# Reading a nanobody interface on an SCP2 domain

The target is an SCP2 sterol-binding domain-containing protein from a Clostridia bacterium: MSQEAIKQLEKRLDPQKTSGINGVYQFELTGDDCKQFFVSFIDGKASFGEGINEDADITLTVSTDNFAQILEGKLNPNLAFITGKLKIKGDMQLALKLQAILG

The starting binder is a nanobody: QVQLVESGGGLAQAGGSLRLSCAASGRTSSINMMAWFRQPPGKEREFVAAGEWSGGSTYYADSVKGRFTISRDNAKNTVYLQMNSLKPEDTAVYYCAASNLFNKDGEPPYVYWGQGTQVTVSS

The predicted pose of the binder on its target:
């Protein structure tokens, strides 16, 4: 169920931009089907998993449609954040690196 | 860490104009986006307009497109909302907001809110 979202994100990731990231980002995509996946970074190298990682350091909550629009460049993530369409909870140091992941 | 102070609210007649100001102070270098929201009487807060702090894109709710304009004065750390062709349904408390997502100052992402300024449009 989360494979399309994982592929969308994996296609956008740039290892040069994620260099130095260490931690686990949980994605909770809202909508008709609850879709959950996570990305684990070890020194910037991403690995993906489906479902909930109970040890995730940070959780992003966003609708499936808005997630796709952010990755397609159709929805500004800052606009999504200020309007509450993108919610971020957890390790705020990892939140600072979100531009490398979502931008 | 960021304080926002709205001003310029008041009473206007339908068809008239008002200009709201939002002065930002504190760690303003971390701000990436400024926005206006409003809360009509008895209703939930709703989005009005937003602009990128660096002077990029602007965004508007459909109900205000063509009537309201968001703008910024870089030298004064101030964002404005020019409200033209006012309607009674524009009556609300207007709030300024700022977010610092993707800031370079090491600040955790946050949305700062002003205290609000009342706009009343009589028919």
């Amino acid at each position: 169920m989360s494979q399309e979202a994982i592929k969308q994100l994996e296609k956008r990731l740039d290892p040069q931009k994620t260099s130095g990231i260490n931690g686990v980002y949980q994605f909770e995509l809202t909508g008709d089907d609850c879709k959950q996946f996570f990305v684990s970074f070890i020194d910037g190298k991403a690995s993906f998993g489906e479902g909930i990682n109970e040890d995730a350091d940070i959780t992003l909550t966003v609708s499936t449609d808005n997630f796709a629009q952010i990755l397609e460049g159709k929805l500004n993530p800052n606009l999504a954040f200020i309007t509450g369409k993108l919610k971020i909870k957890g390790d705020m140091q990892l939140a600072l690196k979100l531009q490398a992941i979502l931008g | 860490q960021v304080q926002l102070v709205e001003s310029g609210g008041g009473l206007a007649q339908a068809g008239g104009s008002l200009r709201l100001s939002c002065a930002a102070s504190g760690r303003t270098s971390s701000i990436n986006m400024m926005a206006w929201f409003r809360q009509p009487p008895g209703k939930e807060r709703e989005f009005v307009a937003a602009g990128e702090w660096s002077g990029g894109s602007t965004y508007y709710a459909d109900s205000v497109k063509g009537r309201f304009t968001i703008s910024r004065d870089n030298a004064k750390n101030t964002v404005y909302l020019q409200m033209n062709s006012l309607k009674p349904e524009d009556t609300a408390v207007y709030y300024c907001a700022a977010s610092n997502l993707f800031n370079k100052d090491g600040e955790p992402p946050y949305v700062y809110w002003g205290q609000g300024t009342q706009v009343t449009v009589s028919s």

The site is largely helical and hydrophobic. Target L79, I82 and T83 meet the nanobody's framework and nearby CDR residues, while CDR3 covers target F81 and reaches target M92, A95, L98 and Q99.

Every structure and outcome here is predicted, and none is measured. Numbering runs sequentially along each chain, without an antibody scheme, and residues belong to the binder unless labelled as the target's. Each step is compared with the current lead, the best design so far.

## CDR1 and the CDR3 loop

Step 1 is S30G, at a CDR1 serine with no stable target contact. It would seem that this leaves predicted affinity about where it was. Glycine makes no stable contact either, and the starting design stays.

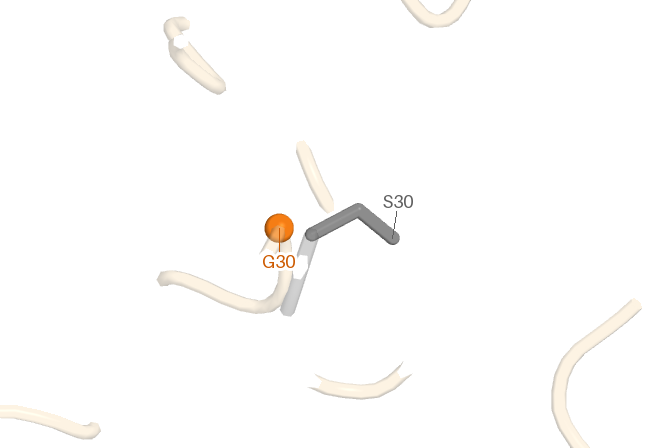
S30G, with no target residue near enough to draw; close-ups show old side chains gray, new ones orange and target residues blue. In every panel, a dashed line is a polar contact in that particular model; only those that persist from model to model count as bonds in the text.

Step 2, F102I, replaces a CDR3 ring lying against target P77, L98 and Q99. The mutation weakens predicted binding. Isoleucine keeps the latter two but loses target P77, perhaps because it lacks the ring's reach.

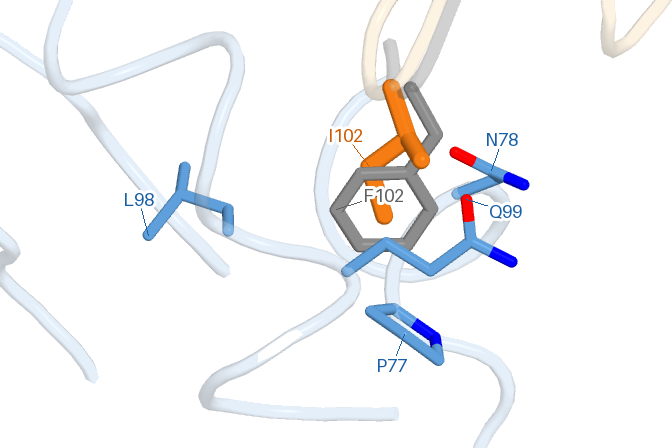
F102I beside target P77, N78, L98 and Q99.

Step 3 is P108F/Y110E. P108 touches target M92, and Y110 grazes target F81. The pair appears to improve modelled binding and becomes the current lead. F108 spreads across target I88, K89, G90, M92 and A95, P109 gains target I88, and E110 remains marginal. The broader packing at 108 is the likelier cause, although neither mutation is tested alone.

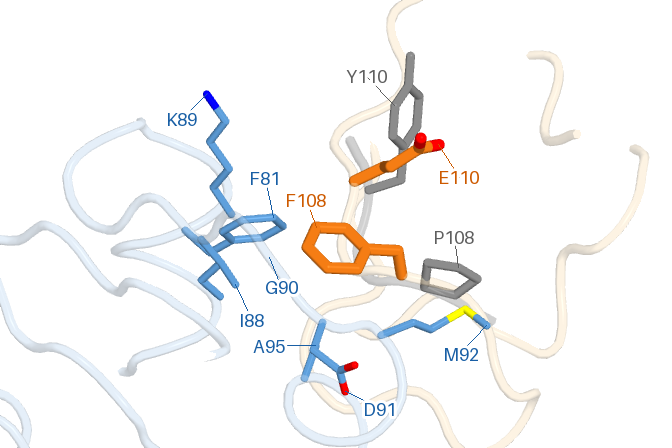
P108F/Y110E with target F81, I88 to M92, and A95.

## The CDR1 and CDR2 margins

Step 4, S30G/N32T, changes the non-contacting serine and an asparagine that brushes target N78. As a result, computed affinity roughly holds, and neither mutation is kept. T32 and S99 now hydrogen-bond to target N78, but some CDR3 packing is lost, possibly cancelling the benefit.

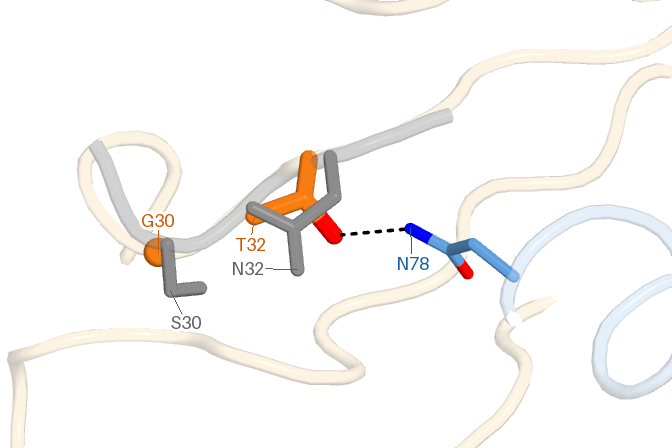
S30G/N32T with target N78.

Step 5, G56D, adds a charge in CDR2 where glycine has no lasting target contact. Predicted affinity would seem to stay about where it was, as does the current lead. The aspartate likewise finds no partner.

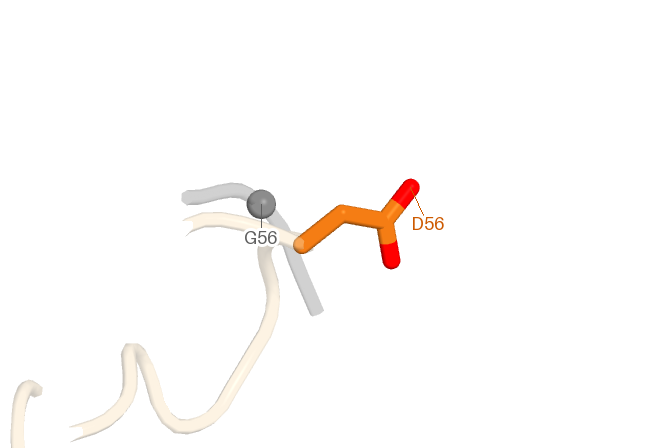
G56D, with no target residue close enough to show.

## CDR3 over the helices and strand

Step 6, P109M, replaces a proline nestled against target F81, I88 and A95. It greatly weakens predicted binding. Methionine trades target I88 for target M92, and neighbouring F108 loses target I88 and K89. Proline's rigid backbone probably helps position that ring.

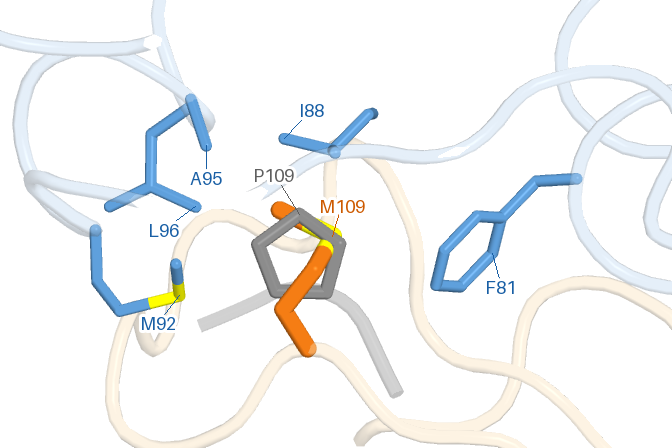
P109M among target F81, I88, M92 and A95.

Step 7 is A35G/S99V/G106L/F108E. A35 touches target I82, S99 meets target F81 and I82, G106 skims target M92 and L96, and F108 covers the target strand and adjoining helix. The set appears to impair modelled binding severely. No reliable bound arrangement emerges. Placing a carboxylate on a mostly nonpolar patch is a plausible cost, but blame cannot be assigned.

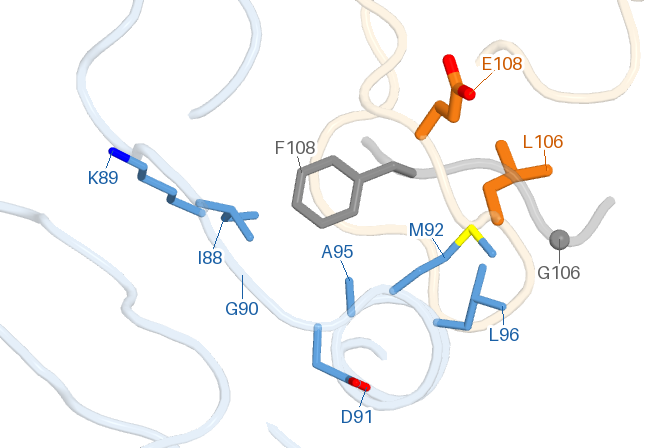
F108E and G106L, overlaid on the earlier pose, near target I88 to M92, A95 and L96.

Step 8 is Y59D/F102H/N103S/G106L. Y59 hydrogen-bonds to target N76 and leans on target L79, while F102 contacts target P77, L98, Q99, L102 and G103. N103 and G106 make only glancing contacts around target L96. With these mutations, predicted affinity falls sharply. The binder's placement is uncertain, though making two aromatic contacts more polar may contribute.

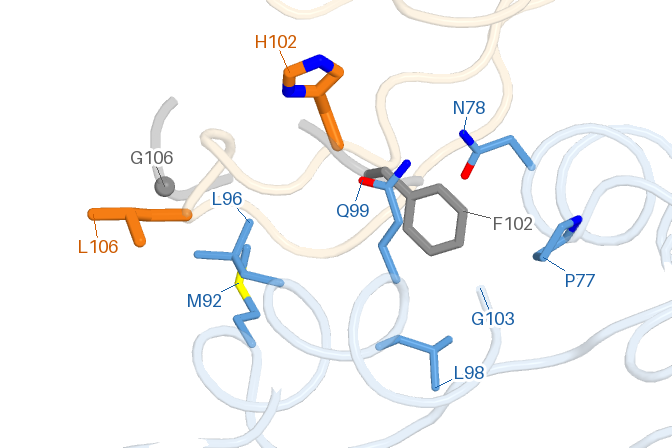
F102H and G106L with target P77, M92, L96, L98 and Q99.

Step 9 is N32T/G56D/K104T/F108Y. N32 brushes target N78, G56 has no partner, K104 grazes target Q99, and F108 spans target I88 to G90, M92 and A95. It would seem that the set leaves predicted affinity higher, and all four mutations enter the current lead.

Y108 hydrogen-bonds to the backbone of target G90 and keeps target M92 and A95, giving up target I88 and K89. T32, S99 and the L101 backbone bond to target N78; D56 and T104 have no stable contacts. Since N32T and G56D showed no benefit earlier, the tyrosine hydroxyl is an attractive but unproven explanation.

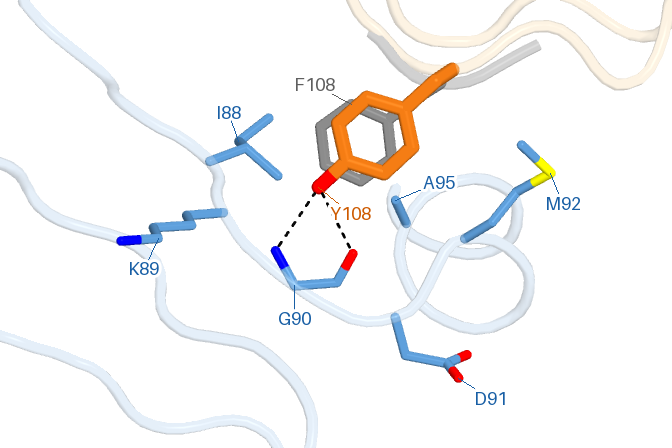
F108Y against target I88 to M92 and A95.

## Around target P77 and F81

Step 10 is F102L/E107D. F102 rests on target P77, L98 and Q99, while E107 just reaches target L96. The pair weakens computed binding. Both new residues keep those partners, but T32 and S99 lose their hydrogen bonds to target N78, suggesting a shift in how the loops sit.

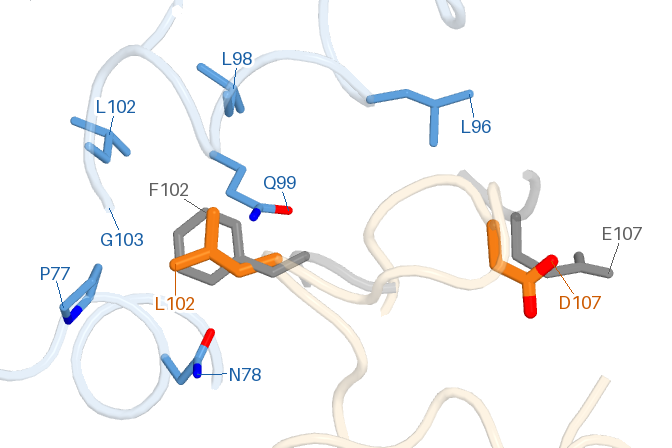
F102L/E107D near target P77, N78, L96, L98 and Q99.

Step 11 applies F102L alone to the same ring. It appears to impair predicted binding, so E107D is not needed for a loss. The same hydrogen bonds disappear, although L101 gains packing. Taken with F102I, this suggests that a flat ring fits here better than a branched aliphatic chain.

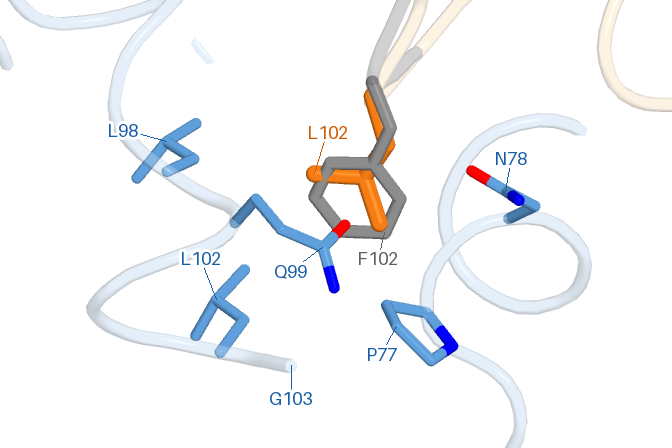
F102L beside target P77, N78, L98 and Q99.

Step 12, F102Y/V111F, adds a hydroxyl to that ring and enlarges a valine touching target F81 and I82. As a result, modelled affinity drops steeply. No dependable pose is found, so crowding at 111 and a poorly accommodated hydroxyl both remain guesses.

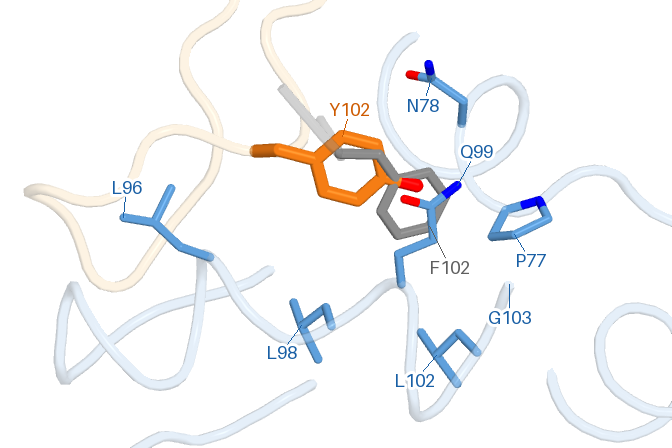
F102Y, overlaid on the earlier pose, with target P77, L98 and Q99.

Step 13 is L101I/V111H. L101 lies against target N78 and F81, and V111 against target F81 and I82. The pair would seem to leave predicted affinity far lower. The new contacts cannot be read with confidence; altered branching or a polar ring may disturb the fit around target F81.

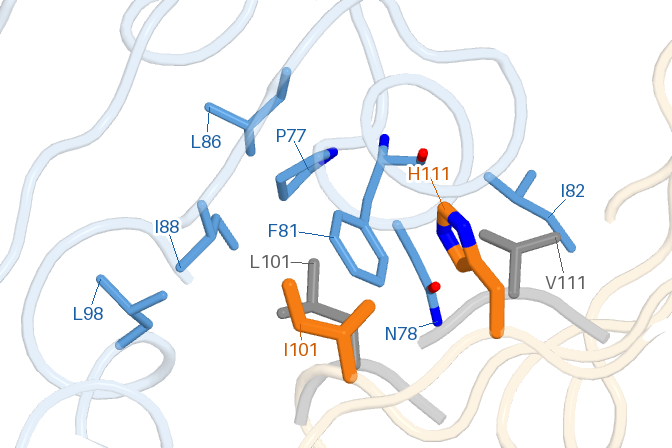
L101I/V111H around target N78, F81 and I82.

Step 14 is M33I/P109G. M33 contacts target N78, L79 and I82, and P109 meets target F81 and A95. Together they greatly weaken predicted binding, leaving no trustworthy pose. A loosened CDR3 would agree with P109M, but M33I could also contribute.

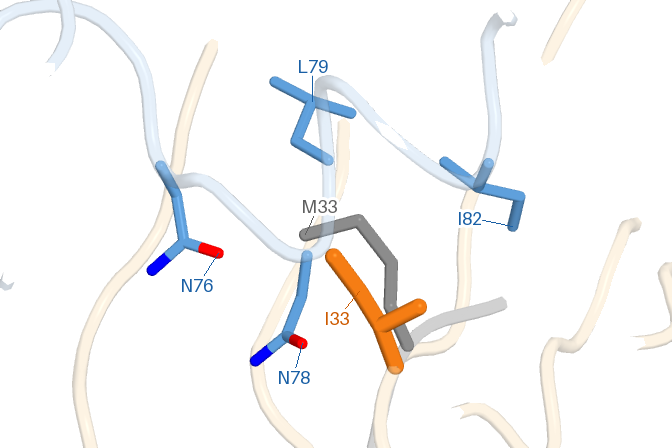
M33I with target N76, N78, L79 and I82.

## The flanks and centre of the site

Step 15, Y108L, replaces the ring that bonds to target G90 and covers target M92 and A95. The mutation appears to impair computed binding. Leucine settles on target M92, Q93 and L96, away from the strand, so hydrophobicity alone seems insufficient.

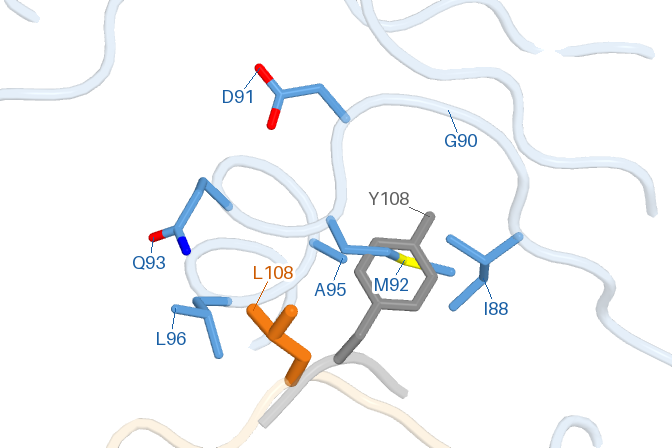
Y108L near target G90, M92, Q93, A95 and L96.

Step 16, Y59W, enlarges the CDR2 ring that hydrogen-bonds to target N76 and touches target L79. As a result, predicted affinity increases, and W59 joins the current lead. Tryptophan lies against both residues, although neither it nor E52 now hydrogen-bonds to target N76. Its broader surface may more than repay those lost bonds.

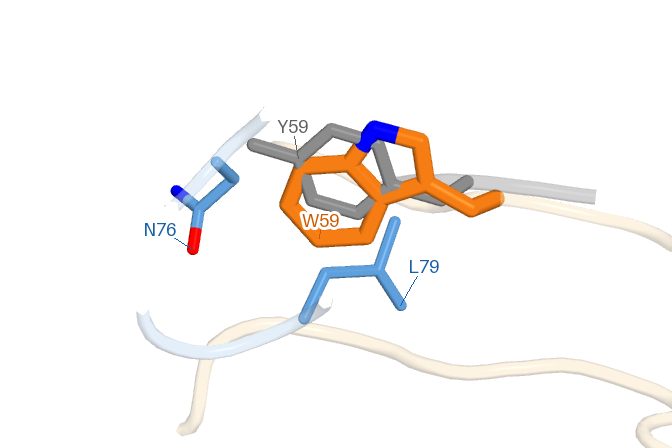
Y59W against target N76 and L79.

Step 17 is A98L/L101P/E110G/V111T. A98 grazes target I82, E110 skims target F81, and L101 and V111 both press on that same target ring. It would seem that these mutations leave modelled affinity much lower. The binder cannot be placed reliably; a reshaped loop with less hydrophobic cover is one possible reason.

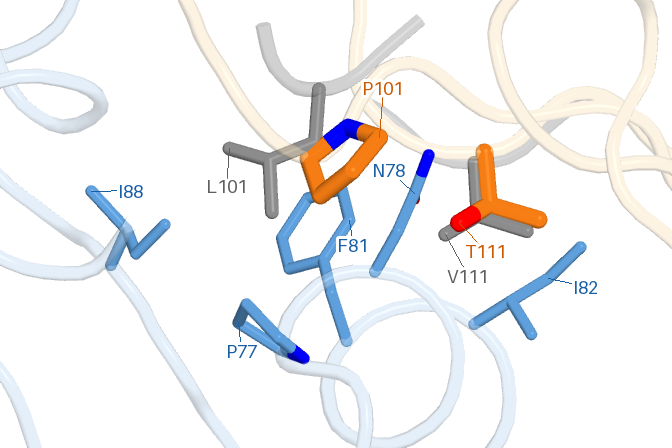
L101P and V111T, overlaid on the earlier pose, with target N78, F81 and I82.

Step 18 is A97K/Y108N. A97 touches target I82, while Y108 engages target G90, M92 and A95. The pair greatly weakens predicted binding. K97 hydrogen-bonds to the backbone of target I82, but V111 loses that residue and N108 keeps only target M92. The lost contacts probably outweigh the new bond.

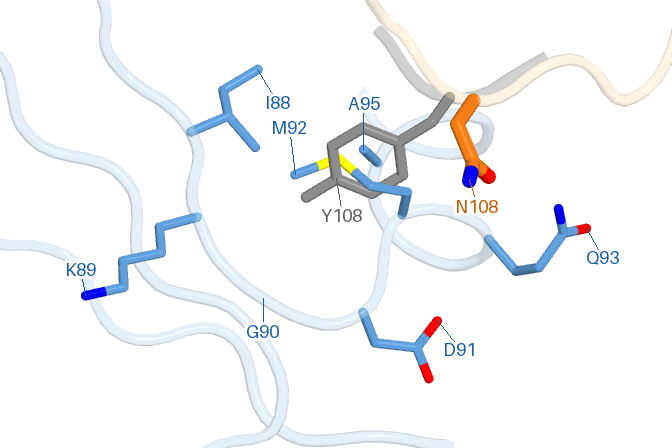
Y108N beside target G90, M92 and A95.

## The whole interface

The best design comes from step 16 and carries N32T/G56D/Y59W/K104T/P108Y/Y110E. It is predicted to bind far better than the start: QVQLVESGGGLAQAGGSLRLSCAASGRTSSITMMAWFRQPPGKEREFVAAGEWSGDSTWYADSVKGRFTISRDNAKNTVYLQMNSLKPEDTAVYYCAASNLFNTDGEYPEVYWGQGTQVTVSS

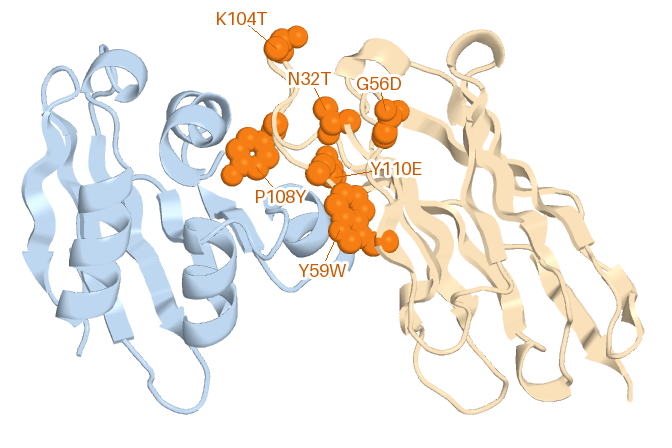
The final complex, with the target pale blue, the binder pale orange and side chains that differ from the start as orange spheres.

The predictions favor a hydrophobic centre flanked by aromatic rings. M33, A35, F37, F47 and A97 cover target L79, I82 and T83, while L101, P109 and V111 surround target F81. Around them, the preferred choices are tryptophan at 59, phenylalanine at 102, and an aromatic at 108 that reaches target G90, probably best as tyrosine, with proline beside it at 109. Small polar residues at 32 and 99 can hydrogen-bond to target N78, though extra bonds do not guarantee a predicted gain.

The models argue against branched aliphatic replacements at 102 or 108 and against replacing P109. Charged or small polar residues at 59 and 108, lysine at 97, and changes to L101 or V111 also look risky, but that evidence comes only from combined mutations. Positions 30 and 56 make no stable contact and appear to matter little.